Engineer: How can a minibinder grip a site that combines hydrophobic helix side chains, charged neighbours and a loop with exposed backbone groups? That is the problem posed by this zinc ribbon domain-containing protein.

The target sequence is MAEGRCYVCNQIFTAKDRDAVIDKIVEHMMAPAPEGHHGWLWGDAMQTKNTFEKCPVCGAALGHLYAKCPNCGADLIEQYARKTASAYIH

The starting binder, 86 residues long, is PVHIDFANIDFLSIDEFYVTTVDEDEIKAEVARALGLSPGAEMDVEPLGDNRFFIFIRDDNGRRYVVNVMRDFGTGRSHLQIFLVQ

Computed backbone of the complex, before any changes:
């Protein structure tokens, strides 16, 4: 069993492996308030400037803060949530 | 209320600055001044946590903005980022 924590609200998630924990945390963070943190994710992405210079799915250059990659349609806030969730599981 | 659907939106950064206040009403006044908003403009606040909130704005011309606010209670200053919603 693997364990991870949502760094926004400190809720604990457990699953069979690290990837499954990340999936649970991402699903949780993408939910709207109060159950999740969708608005917080957007604010954090805007504030930290930790957005993608290139789409993590298709590699297209990104000049703006997009909800979806204009080239492949990837949900870029979901990708940001996955990146941040991955960084906080150790 | 000002509605912004994040699903298919492009946010264009148009201004970024600090203000020497952490008071929500004072921050809203600073934003209104920076954007030249008329009294008829709509502003709605969405809390994002203890030190963060959005301000959703619709001006008299129907243009929409999101202001990302980060308050630093230790210094008494707030960081404001203004985006045009496209």
């Amino acid at each position: 069993m693997a364990e991870g924590r949502c760094y926004v609200c400190n809720q604990i998630f457990t699953a069979k492996d690290r990837d499954a924990v990340i999936d649970k945390i991402v699903e949780h963070m993408m939910a709207p308030a109060p159950e999740g943190h969708h608005g917080w994710l957007w604010g954090d992405a805007m504030q930290t400037k930790n957005t993608f210079e290139k789409c993590p799915v298709c590699g297209a250059a990104l000049g703006h803060l997009y909800a979806k990659c204009p080239n492949c349609g990837a949900d870029l806030i979901e990708q940001y949530a996955r990146k941040t969730a991955s960084a906080y599981i150790h | 209320p000002v509605h912004i659907d994040f699903a298919n939106i492009d946010f264009l950064s148009i201004d970024e600055f600090y203000v020497t206040t952490v008071d929500e009403d004072e921050i809203k006044a600073e934003v209104a001044r920076a954007l030249g908003l008329s009294p008829g403009a709509e502003m709605d606040v969405e809390p994002l946590g203890d030190n963060r909130f959005f301000i959703f704005i619709r001006d008299d011309n129907g243009r929409r903005y999101v202001v990302n606010v980060m308050r630093d209670f230790g210094t008494g200053r707030s960081h404001l980022q203004i985006f045009l919603v496209q």

Analyst: Initially, the binder's sheet covers the target helix around Trp42 and Met46, while its edge hydrogen-bonds to the target backbone at Leu65 and Ala67. All structures and outcomes here are computed predictions, untested by experiment. Each round modifies the template, the best design so far, and is compared with it.

Engineer: What happens with binder Phe11 to Tyr and Gln81 to Asp?

Analyst: The pair ranks worse, with no reliable binding pose. Phe11 rests against target Trp42 and Met46, and Gln81 hydrogen-bonds to the Met46 backbone. A hydroxyl may be costly to bury, and Asp lacks the amide donor, so either could be responsible.

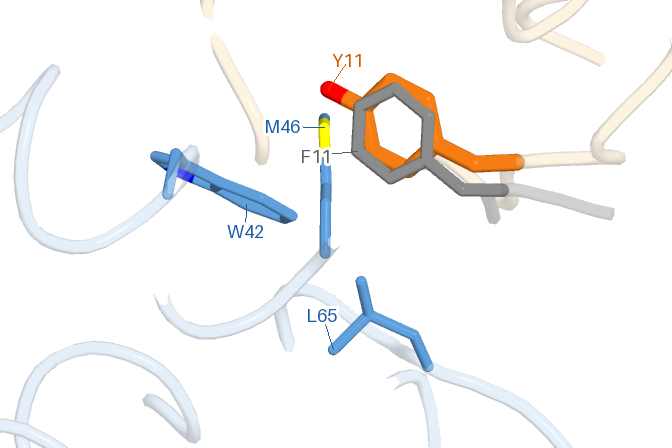
Binder Phe11 to Tyr, old side chain gray and new orange, with target Trp42, Met46 and Leu65 in blue. Dashes in these pictures mark polar contacts in a single prediction; the description keeps to bonds found in a majority of the models.

Engineer: And Phe11 to Val, Leu12 to Val and Leu48 to Pro?

Analyst: This also ranks worse, and its placement is uncertain. The valines shorten side chains near target Trp42, Met46 and His64, while proline may distort the strand facing target Gly39.

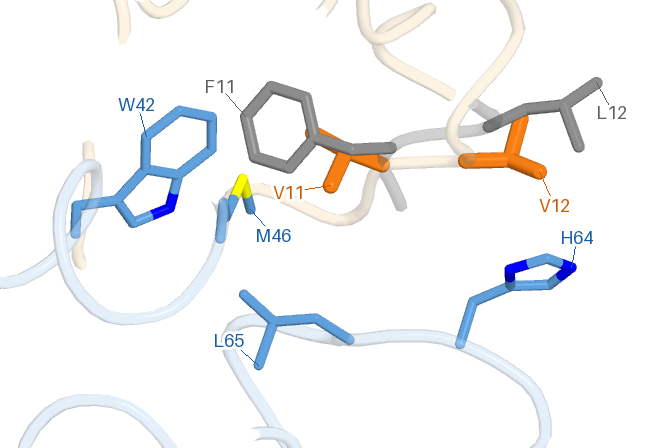
Binder Phe11 to Val and Leu12 to Val, with target Trp42, Met46, His64 and Leu65.

Engineer: What about Ala7 to Arg, Ile9 to Ala and Asp10 to Leu?

Analyst: Together they rank far better and become the template. Leu10 keeps contact with target Tyr66 and adds His64, while binder Phe11 gains packing against target Leu65. Ala9 retains the backbone bond to target Ala67, and Arg7 only grazes the target, as alanine does. Less bulk at position 9 may let this edge settle, but no substitution is isolated.

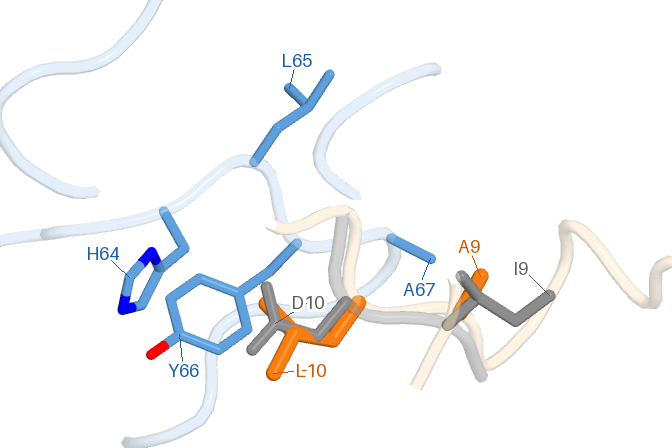
Binder Asp10 to Leu and Ile9 to Ala, with target His64 through Ala67.

Engineer: Then Leu10 to Asp, with Arg52 to Lys?

Analyst: This is predicted to be advantageous, and both carry forward. Asp10 still lies against target His64 and Tyr66, and adds a hydrogen bond to His64 that leucine's side chain cannot make. Lys52 keeps the salt bridge to target Asp44 but gives up arginine's packing there and on Trp40. Binder Ala9 now meets target Trp42.

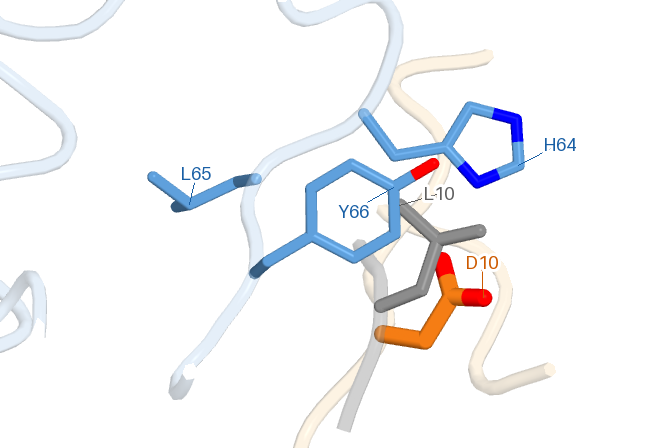
Binder Leu10 to Asp, with target His64, Leu65 and Tyr66.

Engineer: How do Arg7 to Asp, Asp10 to Ile and Phe83 to His fare?

Analyst: They rank far worse. Asp7 gains a backbone hydrogen bond to target Lys68, but binder Asn8 loses its bond there. Ile10 forfeits the bond to target His64, and the more polar His83 keeps target Met46 but loses Leu65. The binder's Ala9 packing and Lys52 salt bridge also disappear.

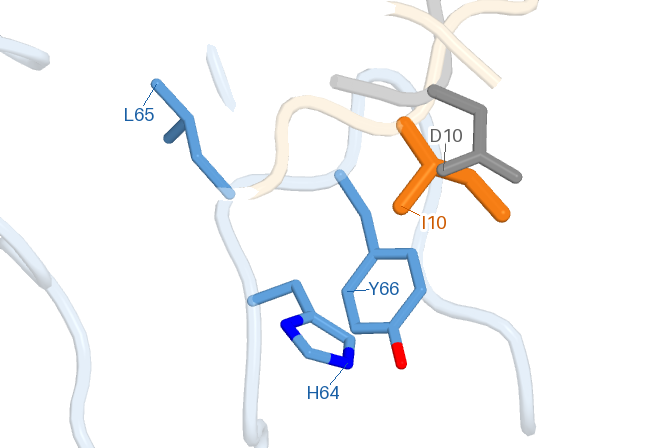
Binder Asp10 to Ile, with target His64, Leu65 and Tyr66.

Engineer: What does Leu48 to Met do alone?

Analyst: It is predicted to be strongly damaging. Leucine touches target Gly39 and Trp40, whereas methionine keeps only Gly39, and binder Lys52 loses its salt bridge. Leucine's branched shape may fit this surface better.

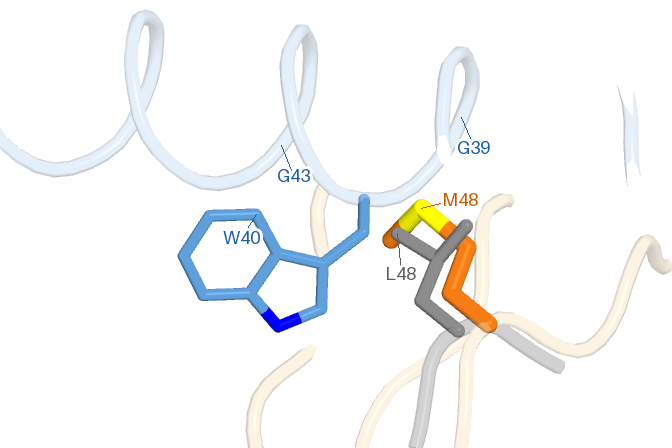
Binder Leu48 to Met, with target Gly39, Trp40 and Gly43.

Engineer: And Ala9 to Thr, Lys52 to Arg and Gln81 to Asp?

Analyst: That round ranks far worse, without a dependable pose. Threonine may crowd target Trp42, and Asp81 probably cannot replace glutamine's bond to the target backbone. Arginine bridges to target Asp44 in earlier templates, but its effect here is unresolved.

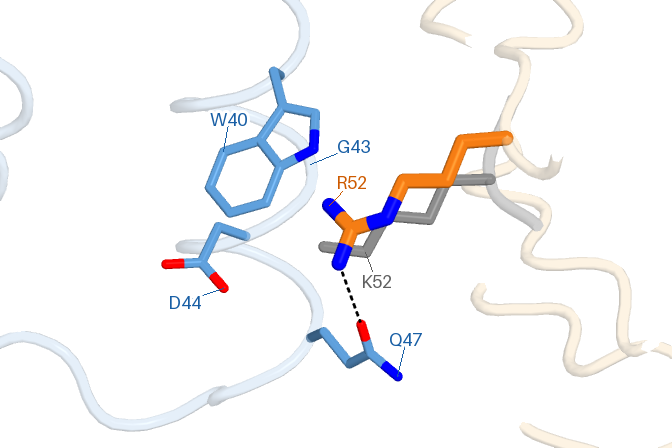
Binder Lys52 to Arg, with target Trp40, Gly43, Asp44 and Gln47.

Engineer: What about Phe6 to Trp?

Analyst: It ranks better and joins the template. The larger ring keeps phenylalanine's contact with target Trp42 and extends to His38, plausibly covering more of the helix.

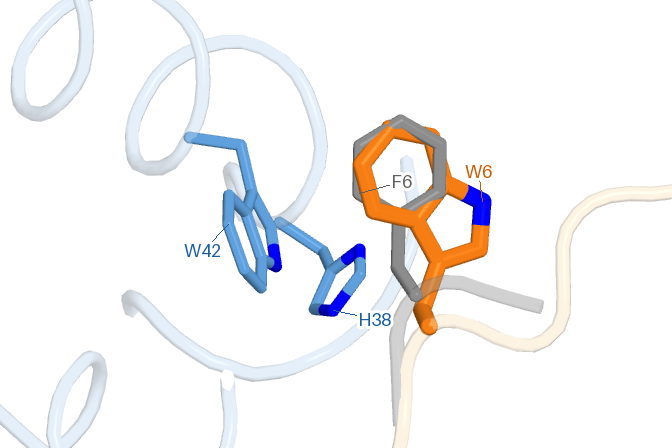
Binder Phe6 to Trp, with target His38 and Trp42.

Engineer: And Phe11 to Trp with Val66 to Tyr?

Analyst: They rank far worse, and no trustworthy pose emerges. Phe11 already nestles among target Trp42, Met46 and Leu65, with Val66 just reaching Met46. Enlarging both may overfill that space.

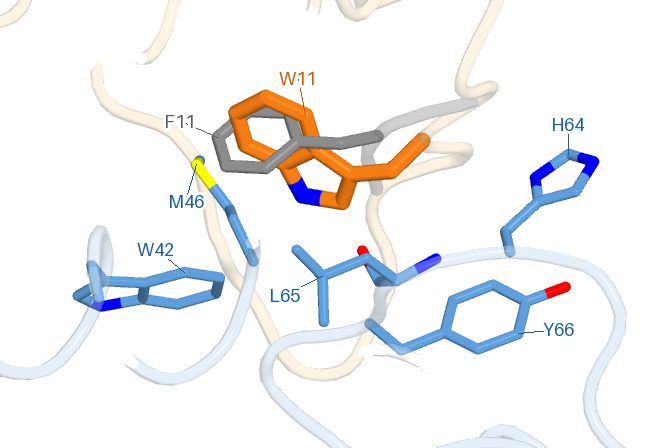
Binder Phe11 to Trp, overlaid on the template's pose, with target Trp42, Met46 and His64 through Tyr66.

Engineer: What follows from Phe11 to Met, Asn68 to Ser and Gln86 to Ser?

Analyst: The combination is predicted to be very damaging, leaving the pose unresolved. Methionine removes the aromatic ring. The serines may be too short to preserve Asn68's bond to the target Gly43 backbone and Gln86's contact with target His64.

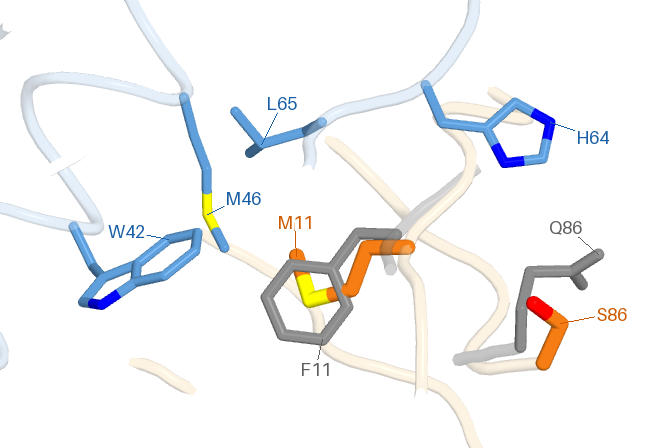
Binder Phe11 to Met and Gln86 to Ser, overlaid on the template's pose, with target Trp42, Met46, His64 and Leu65.

Engineer: How does Trp6 to Pro compare?

Analyst: It ranks far worse and cannot be placed reliably. Proline offers no broad face for target His38 and Trp42, and may also reshape the binder loop.

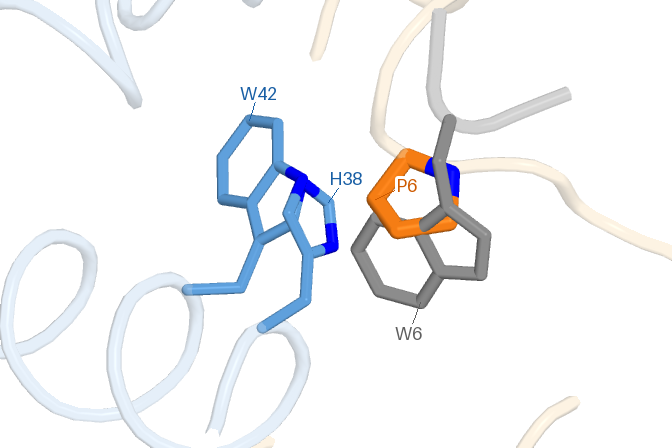
Binder Trp6 to Pro, with target His38 and Trp42.

Engineer: And Trp6 to Arg, Leu12 to Gln and Leu48 to Trp?

Analyst: These rank far worse, with no convincing pose. Polar groups replace hydrophobic ones beside target Trp42 and His64, and a bulky ring may crowd target Gly39. Their separate costs are unknown.

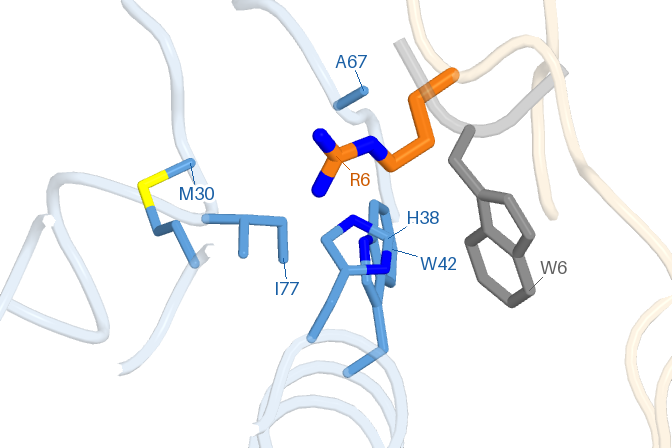
Binder Trp6 to Arg, overlaid on the template's pose, with target residues including His38, Trp42 and Ala67.

Engineer: What about Trp6 to Ile plus Phe11 to Met?

Analyst: The pair is predicted to be highly damaging, and the binding geometry is uncertain. Both original rings touch target Trp42, which suggests that hydrophobicity without the aromatic shape is insufficient at one or both positions.

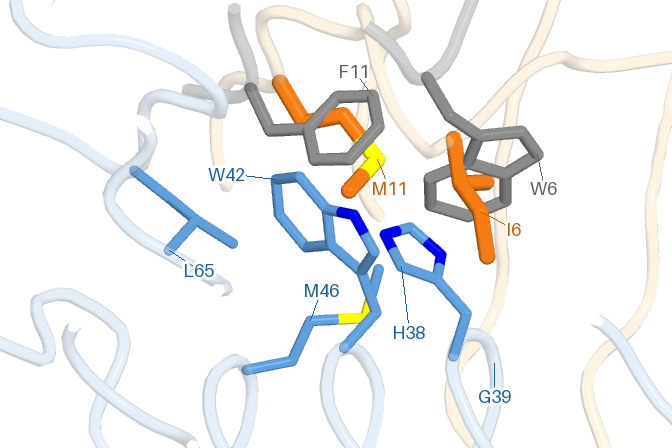
Binder Phe11 to Met and Trp6 to Ile, with target residues including His38, Trp42 and Met46.

Engineer: What does Ala9 to Ile do?

Analyst: It ranks far worse. The backbone bond to target Ala67 survives, but alanine's packing against target Trp42 goes, and binder Gln86 leaves target His64. This isolated reversal suggests that a small methyl group lets the loop sit closer.

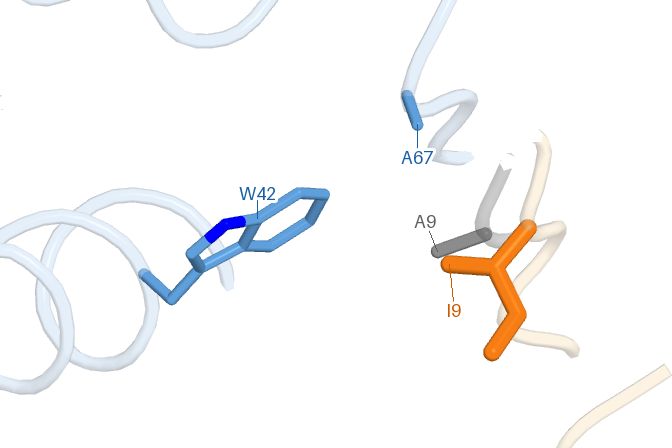
Binder Ala9 to Ile, with target Trp42 and Ala67.

Engineer: And Leu12 to Phe?

Analyst: That ranks far worse too. Either side chain touches target His64, but with phenylalanine, binder Asp10 loses its bond and packing there, and Ala9 parts from target Trp42. The ring seems to unsettle its neighbours.

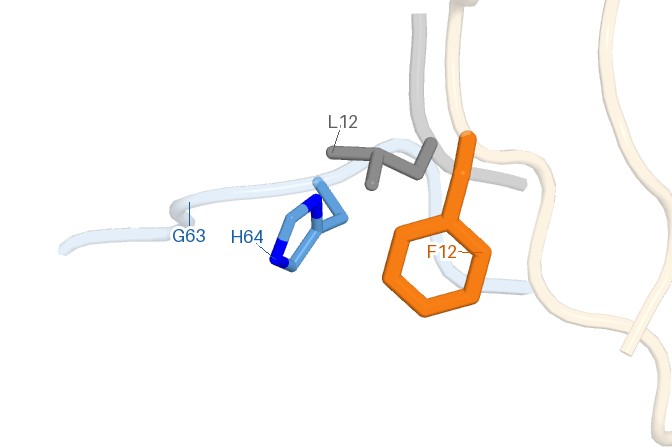
Binder Leu12 to Phe, with target Gly63 and His64.

Engineer: How does Asn68 to Val fare?

Analyst: It ranks worse. Valine keeps contact with target Gly43 and Met46 and reaches Gln47, which binder Met70 then loses. It cannot donate asparagine's hydrogen bond to the Gly43 backbone, a likely cost.

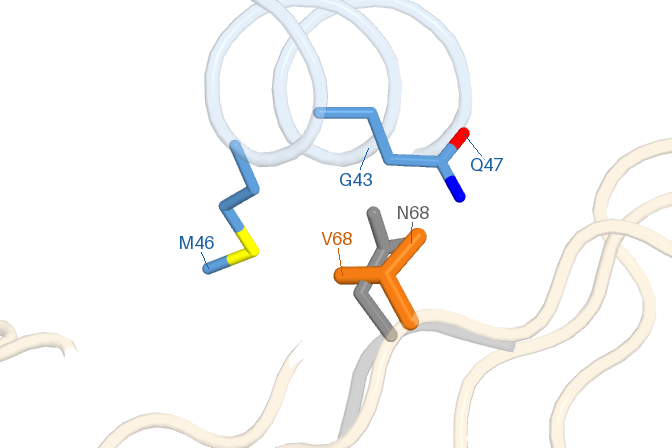
Binder Asn68 to Val, with target Gly43, Met46 and Gln47.

Engineer: What about Val66 to Phe?

Analyst: It is predicted to be strongly damaging. A glancing contact with target Met46 becomes full packing, and binder Gln81 gains a bond to target Gln47. However, binder Phe54 loses target Trp42 and Met46, which may outweigh those gains.

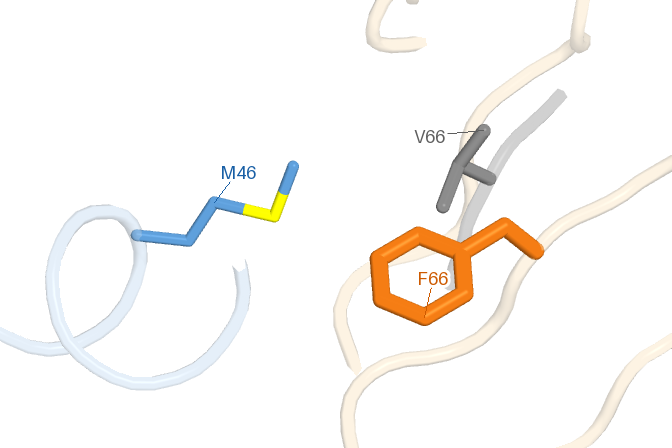
Binder Val66 to Phe, with target Met46.

Engineer: And Phe11 to Leu, Lys52 to Ile and Asn68 to Leu?

Analyst: They rank far worse, with no credible pose. The binder loses Phe11's ring and Asn68's amide, along with a lysine that, in this template, lies against target Trp40. Any of these could matter.

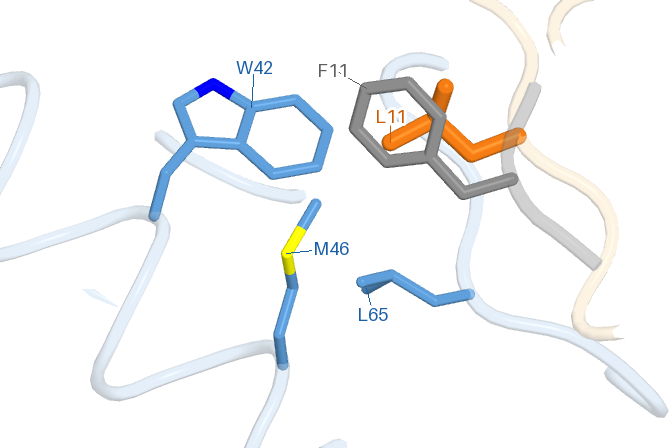
Binder Phe11 to Leu, with target Trp42, Met46 and Leu65.

Engineer: What happens with Ala9 to Ser and Lys52 to Arg?

Analyst: The pair ranks far worse. Arginine keeps lysine's contact with target Trp40. Serine retains the backbone bond to target Ala67 but loses Trp42, and binder Asp10 stops packing against target His64. Polarity at position 9 is a plausible cause, though it is not isolated.

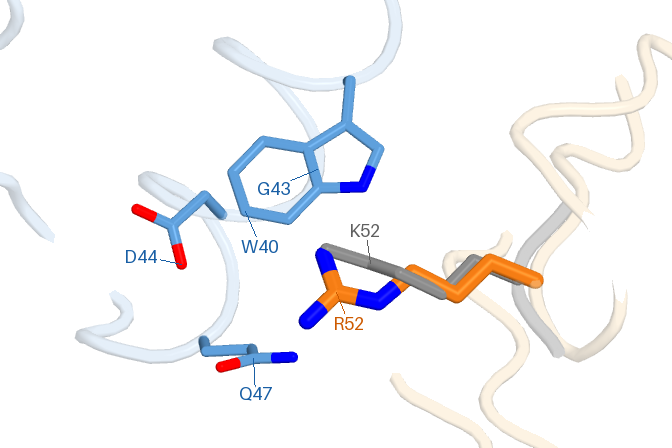
Binder Lys52 to Arg, with target Trp40, Gly43, Asp44 and Gln47.

Engineer: Which design ranks best overall?

Analyst: The template carrying Phe6 to Trp, Ala7 to Arg, Ile9 to Ala and Arg52 to Lys. It ranks far better than the start, with a confidently predicted interface.

Its sequence is PVHIDWRNADFLSIDEFYVTTVDEDEIKAEVARALGLSPGAEMDVEPLGDNKFFIFIRDDNGRRYVVNVMRDFGTGRSHLQIFLVQ

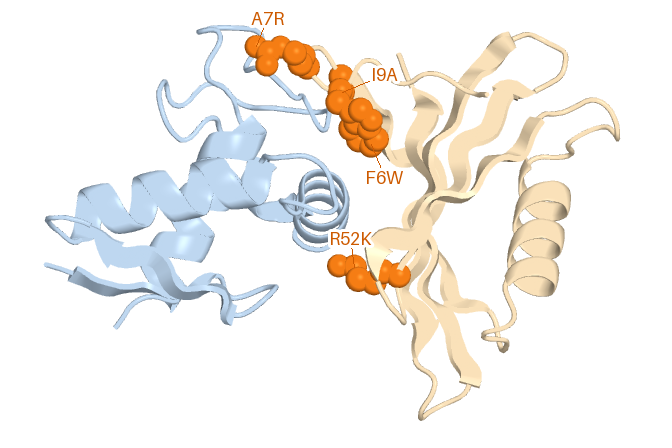
The final complex, target pale blue and binder pale orange, with side chains that differ from the start as orange spheres.

Engineer: So what does this target want from a binder?

Analyst: The predictions favor aromatic cover over target Trp42 and Met46, supplied by binder Trp6, Phe11, Phe54 and Phe83. Every Phe11 replacement ranks worse, though always alongside other substitutions. Along the target loop, they favor backbone pairing, a small Ala9, and Asp10 and Leu12 beside target His64. Along the helix, binder Leu48 supplies branched packing, the Asn68 and Gln81 amides bond to the backbone, and Glu16 pairs with target Lys49. Binder Arg7 and Lys52 have no isolated benefit, and Arg7 sits near the like charge of target Lys68.

On the binder, the predictions disfavor extra bulk at positions 9, 12 and 66, methionine at 48, losing the aromatic ring at 6, and trading the amide at 68 for a hydrocarbon.